Biochemist: The target is bacterial isopentenyl-diphosphate Delta-isomerase: MKTEFFPIVNEKGEIIGKESREKCHSGSFLLHPVVHLHVLNSNNEIYLQKRAKNKDVQPGKWDTSVGGHVDYGETIEEALKREAFEELGIQKFEPEFLYQYIYTSDVESELVYSYFTFYDGFISPSKDEISEGRFWKVEEIEQLMKKGIFTLNFEYEWKKWKEWNPNHK

The starting minibinder is: DDSDDSSREAFLELIASMMYLAAGGNPELGERFAERLKRSAANLRGIRKEAREFRREIRRAAAQ

Computed backbone of the complex, before any changes:
């Protein structure tokens, strides 16, 4: 079938190359961009998706609302909109950029562009990619941190947020 | 005691932390947003308004 290609980037996100998905995930640790979207609603909840059990990485764990790779030739915003639609069926939303950061796992190195959005519309999780999806209360997530329930990359962002909460006492 | 109030407070703290990080860890900007959010964000519309205004402040600060 078709080979997926990713842009290879420096730490500032400037494109310096192009490589296959296979190369990027086979121990090269070539830095390539991904997008994350955190979907929040008016009931004070955050949407999480449960990865399908047939996923190669972290199967069956609860993950960020939307997450996916930027394809070569896409802008970051184009990838964000495409992934939100493909994974959750979300078409109209107002993304708010948070930050970018480098996340290195055992298998790859990613330049993550992280966003959030407020969204009360219909969500239709992709049955091919997502075994289950729902909104969670913050307290539910906090009670289950570090228990193997969530993906490591989601827990990484959660930890960032909790480290900088000035009202945490 | 209302658990909905506690849950809402935790949610607003989460959003404030997200926006603090979006400001590049700039404590002055992040703290201003967190305080505005606690005072005025009674619903999703208010939260969206504060996020849009804060994003404009981040852009203005970046343009300096």
């Amino acid at each position: 079938m078709k080979t997926e290609f990713f842009p290879i980037v420096n730490e500032k996100g400037e494109i310096i190359g192009k490589e296959s998905r296979e190369k990027c995930h086979s121990g090269s640790f070539l830095l390539h961009p991904v997008v994350h979207l955190h979907v929040l609603n008016s009931n004070n909840e955050i949407y999480l998706q449960k990865r399908a059990k047939n996923k190669d990485v972290q199967p069956g764990k609860w993950d960020t609302s939307v997450g996916g790779h930027v394809d070569y030739g896409e802008t970051i915003e184009e990838a964000l909109k495409r992934e939100a639609f493909e994974e959750l069926g979300i078409q109209k939303f107002e993304p708010e950029f948070l930050y970018q950061y480098i996340y290195t796992s055992d298998v790859e190195s990613e330049l993550v562009y992280s966003y959030f959005t407020f969204y009360d519309g219909f969500i239709s999780p992709s049955k091919d990619e997502i075994s289950e999806g729902r909104f969670w209360k913050v307290e539910e997530i906090e009670q289950l941190m570090k228990k193997g329930i969530f993906t490591l990359n989601f827990e990484y962002e959660w930890k960032k947020w909790k480290e900088w909460n000035p009202n945490h006492k | 005691d209302d658990s909905d109030d506690s849950s809402r407070e935790a949610f607003l703290e989460l959003i404030a932390s997200m926006m603090y990080l979006a400001a590049g860890g700039n404590p002055e900007l992040g703290e201003r947003f967190a305080e505005r959010l606690k005072r005025s964000a009674a619903n999703l519309r208010g939260i969206r308004k504060e996020a849009r205004e804060f994003r404009r402040e981040i852009r203005r600060a970046a343009a300096q």

Structural biologist: Everything said here about structures and binding comes from computational predictions, not measurements.

Biochemist: Would swapping the binder's Ser7 to Glu improve predicted binding?

Structural biologist: No, it's a lateral change, so the starting design remains the baseline. In helix 1, Ser7 hydrogen-bonds to the target's Glu139, whereas glutamate forms a salt bridge with Lys137. One polar contact seems simply to replace another.

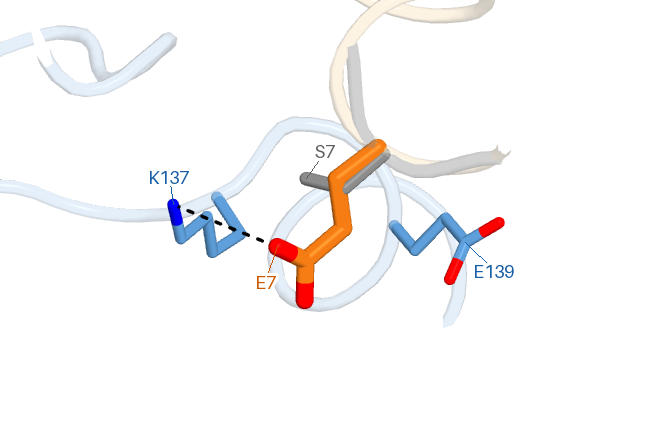
Ser7 to Glu near Lys137 and Glu139, with the old side chain gray, the new one orange and target residues blue. The close-ups each come from a single predicted structure, whose polar contacts are dashed; only those that persist from model to model count as bonds in the text.

Biochemist: Take Leu21 to Gln with Leu44 to Pro. Is the predicted effect on affinity enhancing, neutral or detrimental?

Structural biologist: Enhancing, and this becomes the baseline. In helix 1, Gln21 keeps leucine's contacts with the target's Tyr99, Lys160 and Trp161, gives up Trp164, and hydrogen-bonds to the Lys160 backbone. In helix 3, Pro44 meets the target's Ser42 and Phe118, as leucine does. The new hydrogen bond may help, but the swaps share the credit.

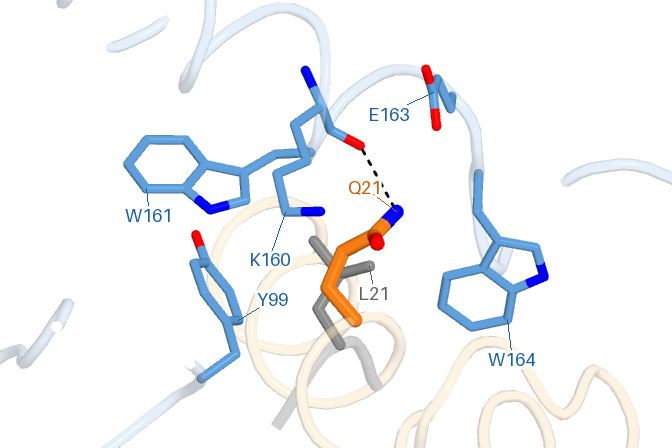
Leu21 to Gln beside the target's Tyr99, Lys160, Trp161, Glu163 and Trp164.

Biochemist: Is a variant with Arg8 to Ser and Pro44 to Glu predicted to outperform the baseline?

Structural biologist: No, it underperforms and is dropped. In helix 1, Arg8 rests against the target's Asn44, while serine hydrogen-bonds to it. The binder's Glu44 keeps the target's Phe118 but loses Ser42. A carboxylate may sit poorly beside that aromatic ring, though either swap could be responsible.

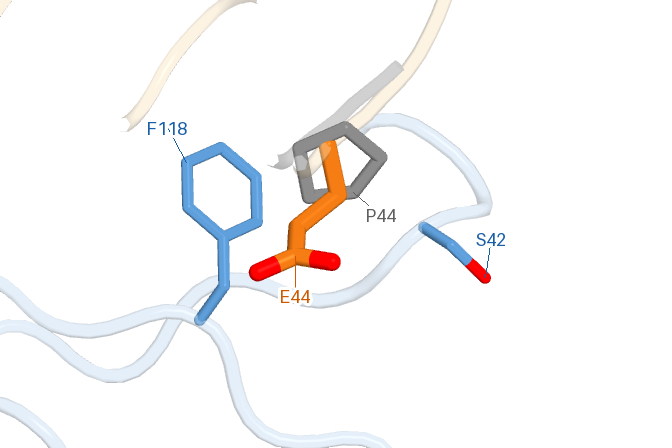
Pro44 to Glu beside the target's Ser42 and Phe118.

Biochemist: Are Lys38 to Tyr and Arg55 to Phe likely to make the binder stickier?

Structural biologist: No, predicted binding is about unchanged, and the baseline stays. In helix 2, Lys38 hydrogen-bonds to the target's Asn167, which tyrosine only grazes. In helix 3, Arg55 touches the target's Phe97 and hydrogen-bonds to the Leu98 backbone, while phenylalanine lies against Glu96, Leu98 and Phe116. Added packing may offset the lost hydrogen bonds.

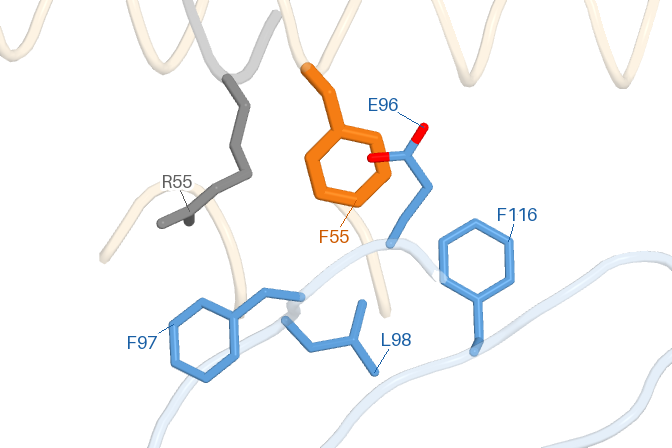
Arg55 to Phe near the target's Glu96, Phe97, Leu98 and Phe116.

Biochemist: Would Leu14 to Phe with Tyr20 to Arg improve on the baseline?

Structural biologist: No, it's a predicted setback, and neither is kept. Both are in helix 1. Leu14 nestles against the target's Val138, Trp158 and Trp161, and phenylalanine also reaches Ile46. Arg20 keeps tyrosine's contact with the target's Trp164, adding a hydrogen bond through its own backbone. Yet the binder's Glu13 and Ser17 lose contacts with the loop around Trp164, so the extra bulk might be shifting the helix.

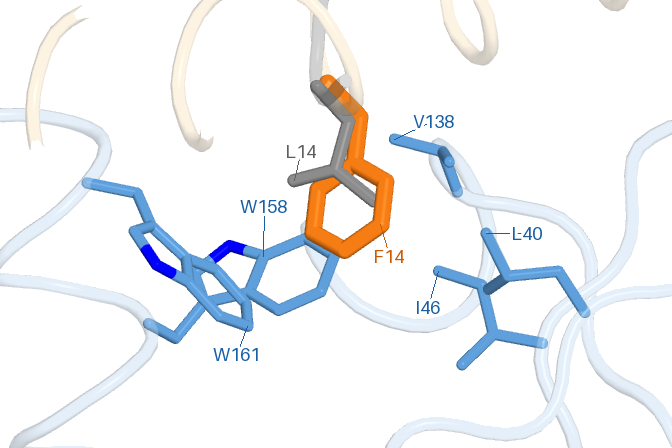
Leu14 to Phe among the target's Leu40, Ile46, Val138, Trp158 and Trp161.

Biochemist: How would you classify the predicted effect of Ala42 to Ser?

Structural biologist: Neutral, so alanine stays. This position is in a binder loop, where neither side chain makes lasting contact with the target. The added hydroxyl apparently has nothing there to engage.

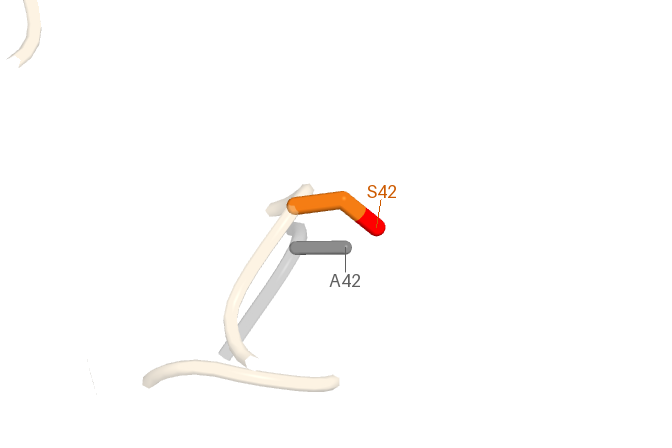
Ala42 to Ser, with no target residue near enough to draw.

Biochemist: Does Met18 to Trp with Gly30 to Tyr beat the baseline in the predictions?

Structural biologist: No, it falls short, and both are discarded. In helix 1, Met18 touches the target's Leu98 and Trp161, and tryptophan adds His38, Leu40 and Phe116. In helix 2, Gly30 skims the target's Trp164, while tyrosine leans on Pro166. The binder's Glu13 and Ser17 again lose loop contacts. Either large ring may gain its contacts at its neighbours' expense.

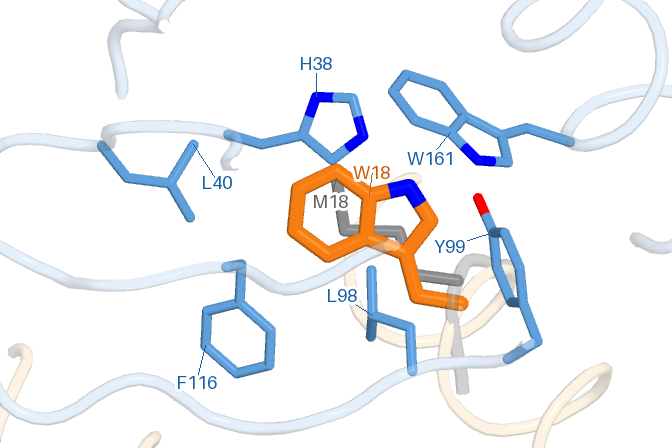
Met18 to Trp among the target's His38, Leu40, Leu98, Phe116 and Trp161.

Biochemist: Should Leu14 to Phe with Ser17 to Leu make it stickier?

Structural biologist: No, it's predicted to be far less sticky, so the baseline holds. Phe14 again reaches the target's Ile46. One helical turn along, Ser17 touches the target's Trp161 and hydrogen-bonds to the Trp164 backbone; leucine contacts both tryptophans but cannot make that bond. Crowding is plausible. Phe14 now appears in two weaker variants, though never alone.

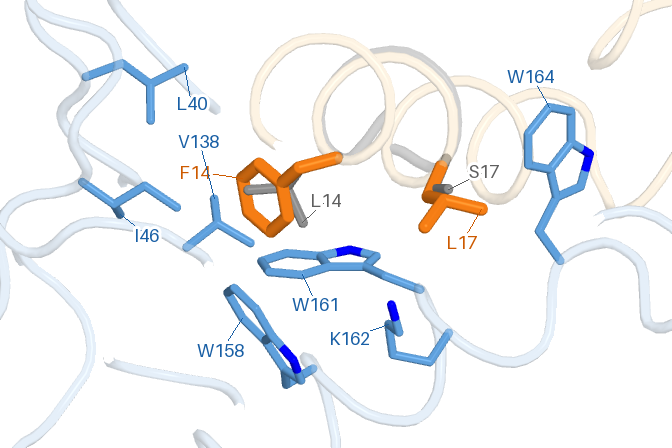
Leu14 to Phe and Ser17 to Leu near the target's Ile46, Val138, Trp158, Trp161 and Trp164.

Biochemist: Would Phe11 to Leu give a better predicted binder?

Structural biologist: No, it's a sideways move, and phenylalanine stays. From helix 1, Phe11 covers the target's Leu40, Asn44, Glu45 and Phe118, and leucine retains all but Glu45. A smaller hydrophobic side chain seems sufficient for this patch of strands.

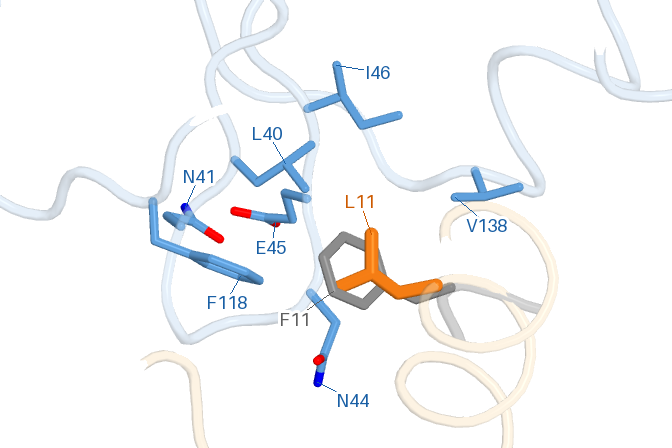
Phe11 to Leu beside the target's Leu40, Asn44, Glu45 and Phe118.

Biochemist: And Phe11 to Gln with Tyr20 to Glu: enhancing, neutral or detrimental?

Structural biologist: Severely detrimental in the predictions, so neither is kept. The binder can't be placed reliably, leaving no new contacts to describe. Polar groups replace the rings that meet the target's Leu40 and Phe118 at one site and Trp164 at the other. Lost hydrophobic contact is a likely cause, but this step can't apportion it.

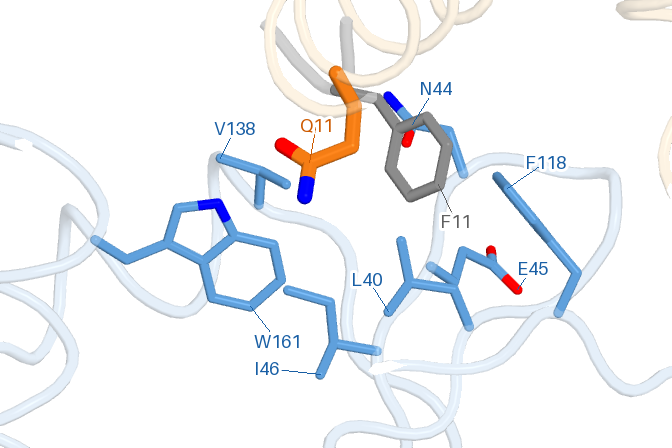
Phe11 to Gln near the target's Leu40, Asn44, Glu45, Phe118 and Val138.

Biochemist: Is Pro44 to Gly with Arg48 to Gly expected to outperform the baseline?

Structural biologist: No, it's on par, and the baseline is unchanged. The binder's Gly44 loses proline's contacts with the target's Ser42 and Phe118. Gly48 gives up arginine's salt bridge to the target's Glu94 and merely brushes Phe118. These helix 3 side chains look dispensable, perhaps because the binder's Met18 picks up the target's Leu40 and Phe116.

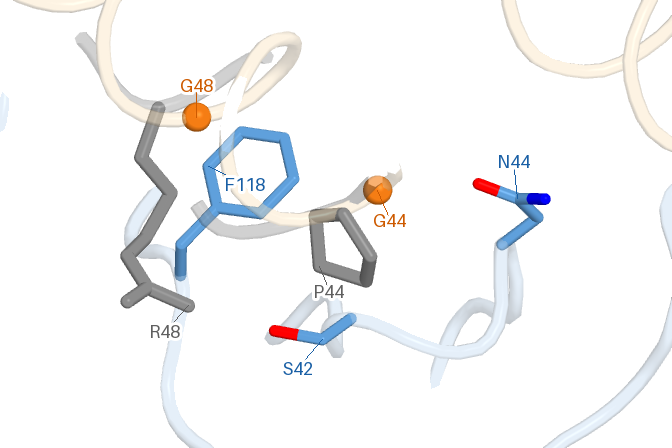
Arg48 to Gly and Pro44 to Gly near the target's Ser42, Asn44 and Phe118, with the old binder overlaid on the new pose.

Biochemist: Is Ala34 to Leu likely to make the binder stickier?

Structural biologist: Yes, it's predicted to be stickier, and it becomes the baseline. Both side chains reach from helix 2 to the target's Pro166, so no new partner explains the gain. Leucine may simply cover that nonpolar ring more fully.

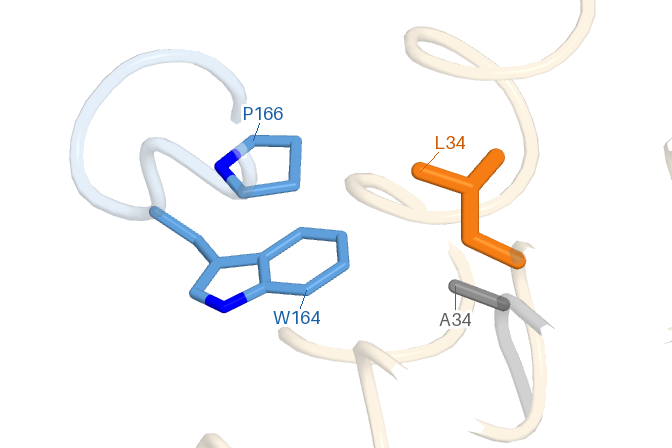
Ala34 to Leu beside the target's Trp164 and Pro166.

Biochemist: Would Phe11 to Gln on its own improve this baseline?

Structural biologist: No, it's a large predicted setback, and Phe11 stays. Glutamine hydrogen-bonds to the target's Asn41 backbone and still touches Asn44 and Phe118, but loses Leu40, Glu45 and Val138. The binder's nearby Ser7, Arg8 and Ala10 also lose contacts. Since leucine is tolerated, hydrophobic character seems to be what counts here.

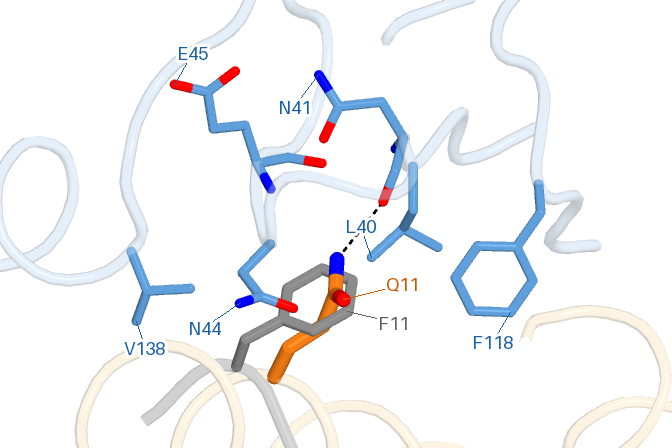
Phe11 to Gln among the target's Leu40, Asn41, Asn44, Glu45, Phe118 and Val138.

Biochemist: How do Ile15 to Lys and Glu31 to Ala together affect predicted affinity?

Structural biologist: They're strongly detrimental and aren't kept. No dependable binding arrangement emerges. In the baseline, Ile15 in helix 1 sits against the target's Leu40 and Phe118, while Glu31 in helix 2 hardly reaches Trp164. A charge on that hydrophobic patch is the likelier culprit, although it isn't tested alone.

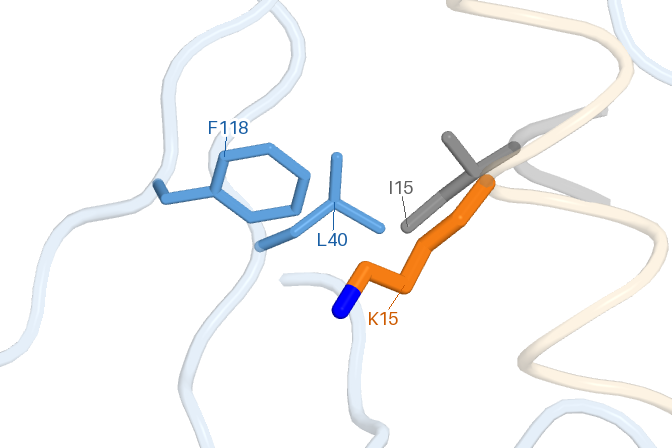
Ile15 to Lys beside the target's Leu40 and Phe118.

Biochemist: Is Gly30 to Thr with Glu31 to Arg predicted to do better than the baseline?

Structural biologist: Yes, it outperforms it, and both carry forward. Threonine turns glycine's glancing touch on the target's Trp164 into real packing. Arg31 stays peripheral, like glutamate, just brushing Trp164 and Pro166. The binder's Gln21 also gains a hydrogen bond to the target's Glu163. A compact side chain may fit position 30 better than tyrosine, but neither is tested by itself.

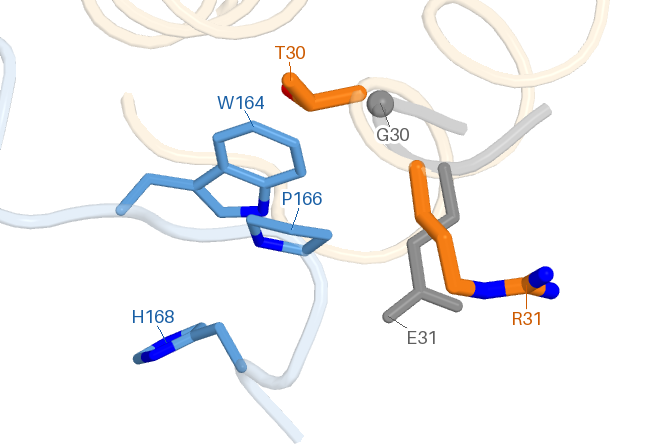
Glu31 to Arg and Gly30 to Thr near the target's Trp164, Pro166 and His168.

Biochemist: Should Ala51 to Ile make it stickier?

Structural biologist: Yes, the predictions make it stickier, and it joins the baseline. In helix 3, alanine has no consistent target contact, while isoleucine reaches the target's Phe116. The binder's Met18 also settles against Phe116, and Ile15 against Phe118. A better-filled hydrophobic patch seems to outweigh the polar contacts lost by the binder's Arg52 and Arg55.

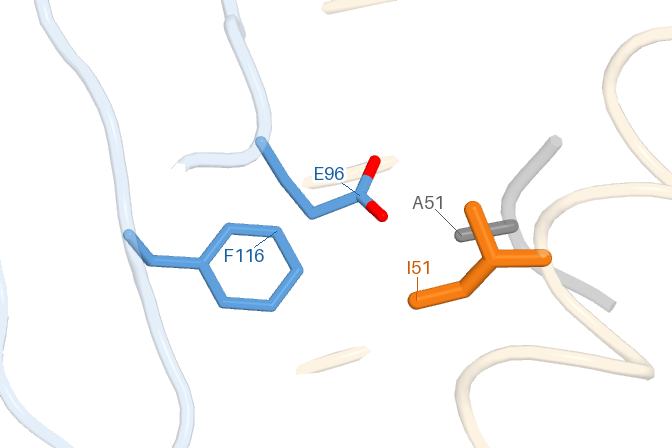
Ala51 to Ile beside the target's Glu96 and Phe116.

Biochemist: Would Pro27 to Asp with Ala62 to Arg be an improvement?

Structural biologist: No, it's predicted to be a lateral change, so the baseline stands. In helix 2, Pro27 grazes the target's Trp164, while aspartate hydrogen-bonds to it. The binder's Gln21 loses its bond to the target's Glu163, which may cancel any gain. Position 62, in helix 3, has no regular target contact either way.

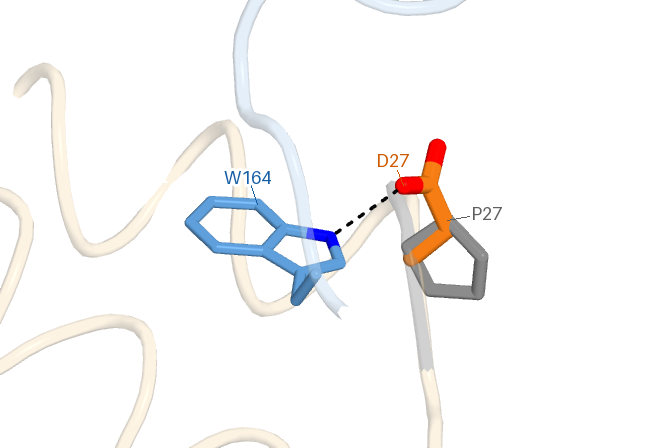
Pro27 to Asp beside the target's Trp164.

Biochemist: Which design is best overall?

Structural biologist: The one carrying Leu21 to Gln, Gly30 to Thr, Glu31 to Arg, Ala34 to Leu, Leu44 to Pro and Ala51 to Ile. It's predicted to bind far better than the start, with a confidently modelled interface.

Its sequence is: DDSDDSSREAFLELIASMMYQAAGGNPELTRRFLERLKRSAANPRGIRKEIREFRREIRRAAAQ

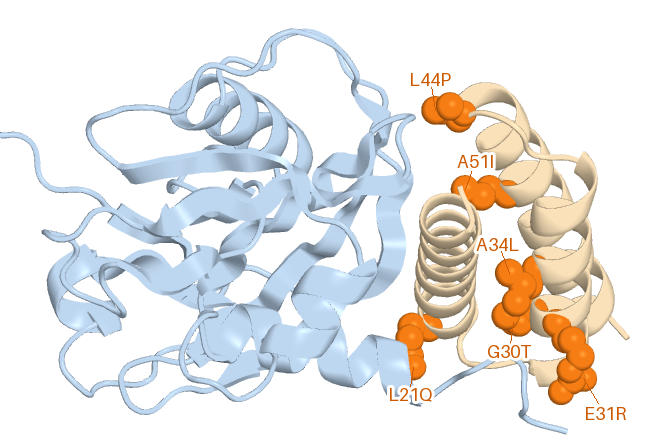
The final complex, with the target pale blue, the binder pale orange and side chains that differ from the start as orange spheres.

Biochemist: What does this target want from a binder?

Structural biologist: The predictions favor a hydrophobic core led by helix 1. That means Phe or Leu at binder position 11 and Ile15 against the target's Leu40 and Phe118, Leu14 against Val138, Trp158 and Trp161, and Met18 against Leu98, Phe116 and Trp161.

Around that core, they favor moderate hydrophobic additions: the binder's Ile51 on the target's Phe116, and Leu34 on Pro166. The binder's Gln21, hydrogen-bonded to the target's Lys160 backbone, and Thr30, against Trp164, also appear helpful, though each comes with another swap.

They disfavor glutamine at binder position 11 and, on evidence from paired swaps, charge at 15 or extra bulk at 14, 17, 18 and 30. Trading polar contacts at the rim changes little, and more contacts alone don't ensure better predicted binding.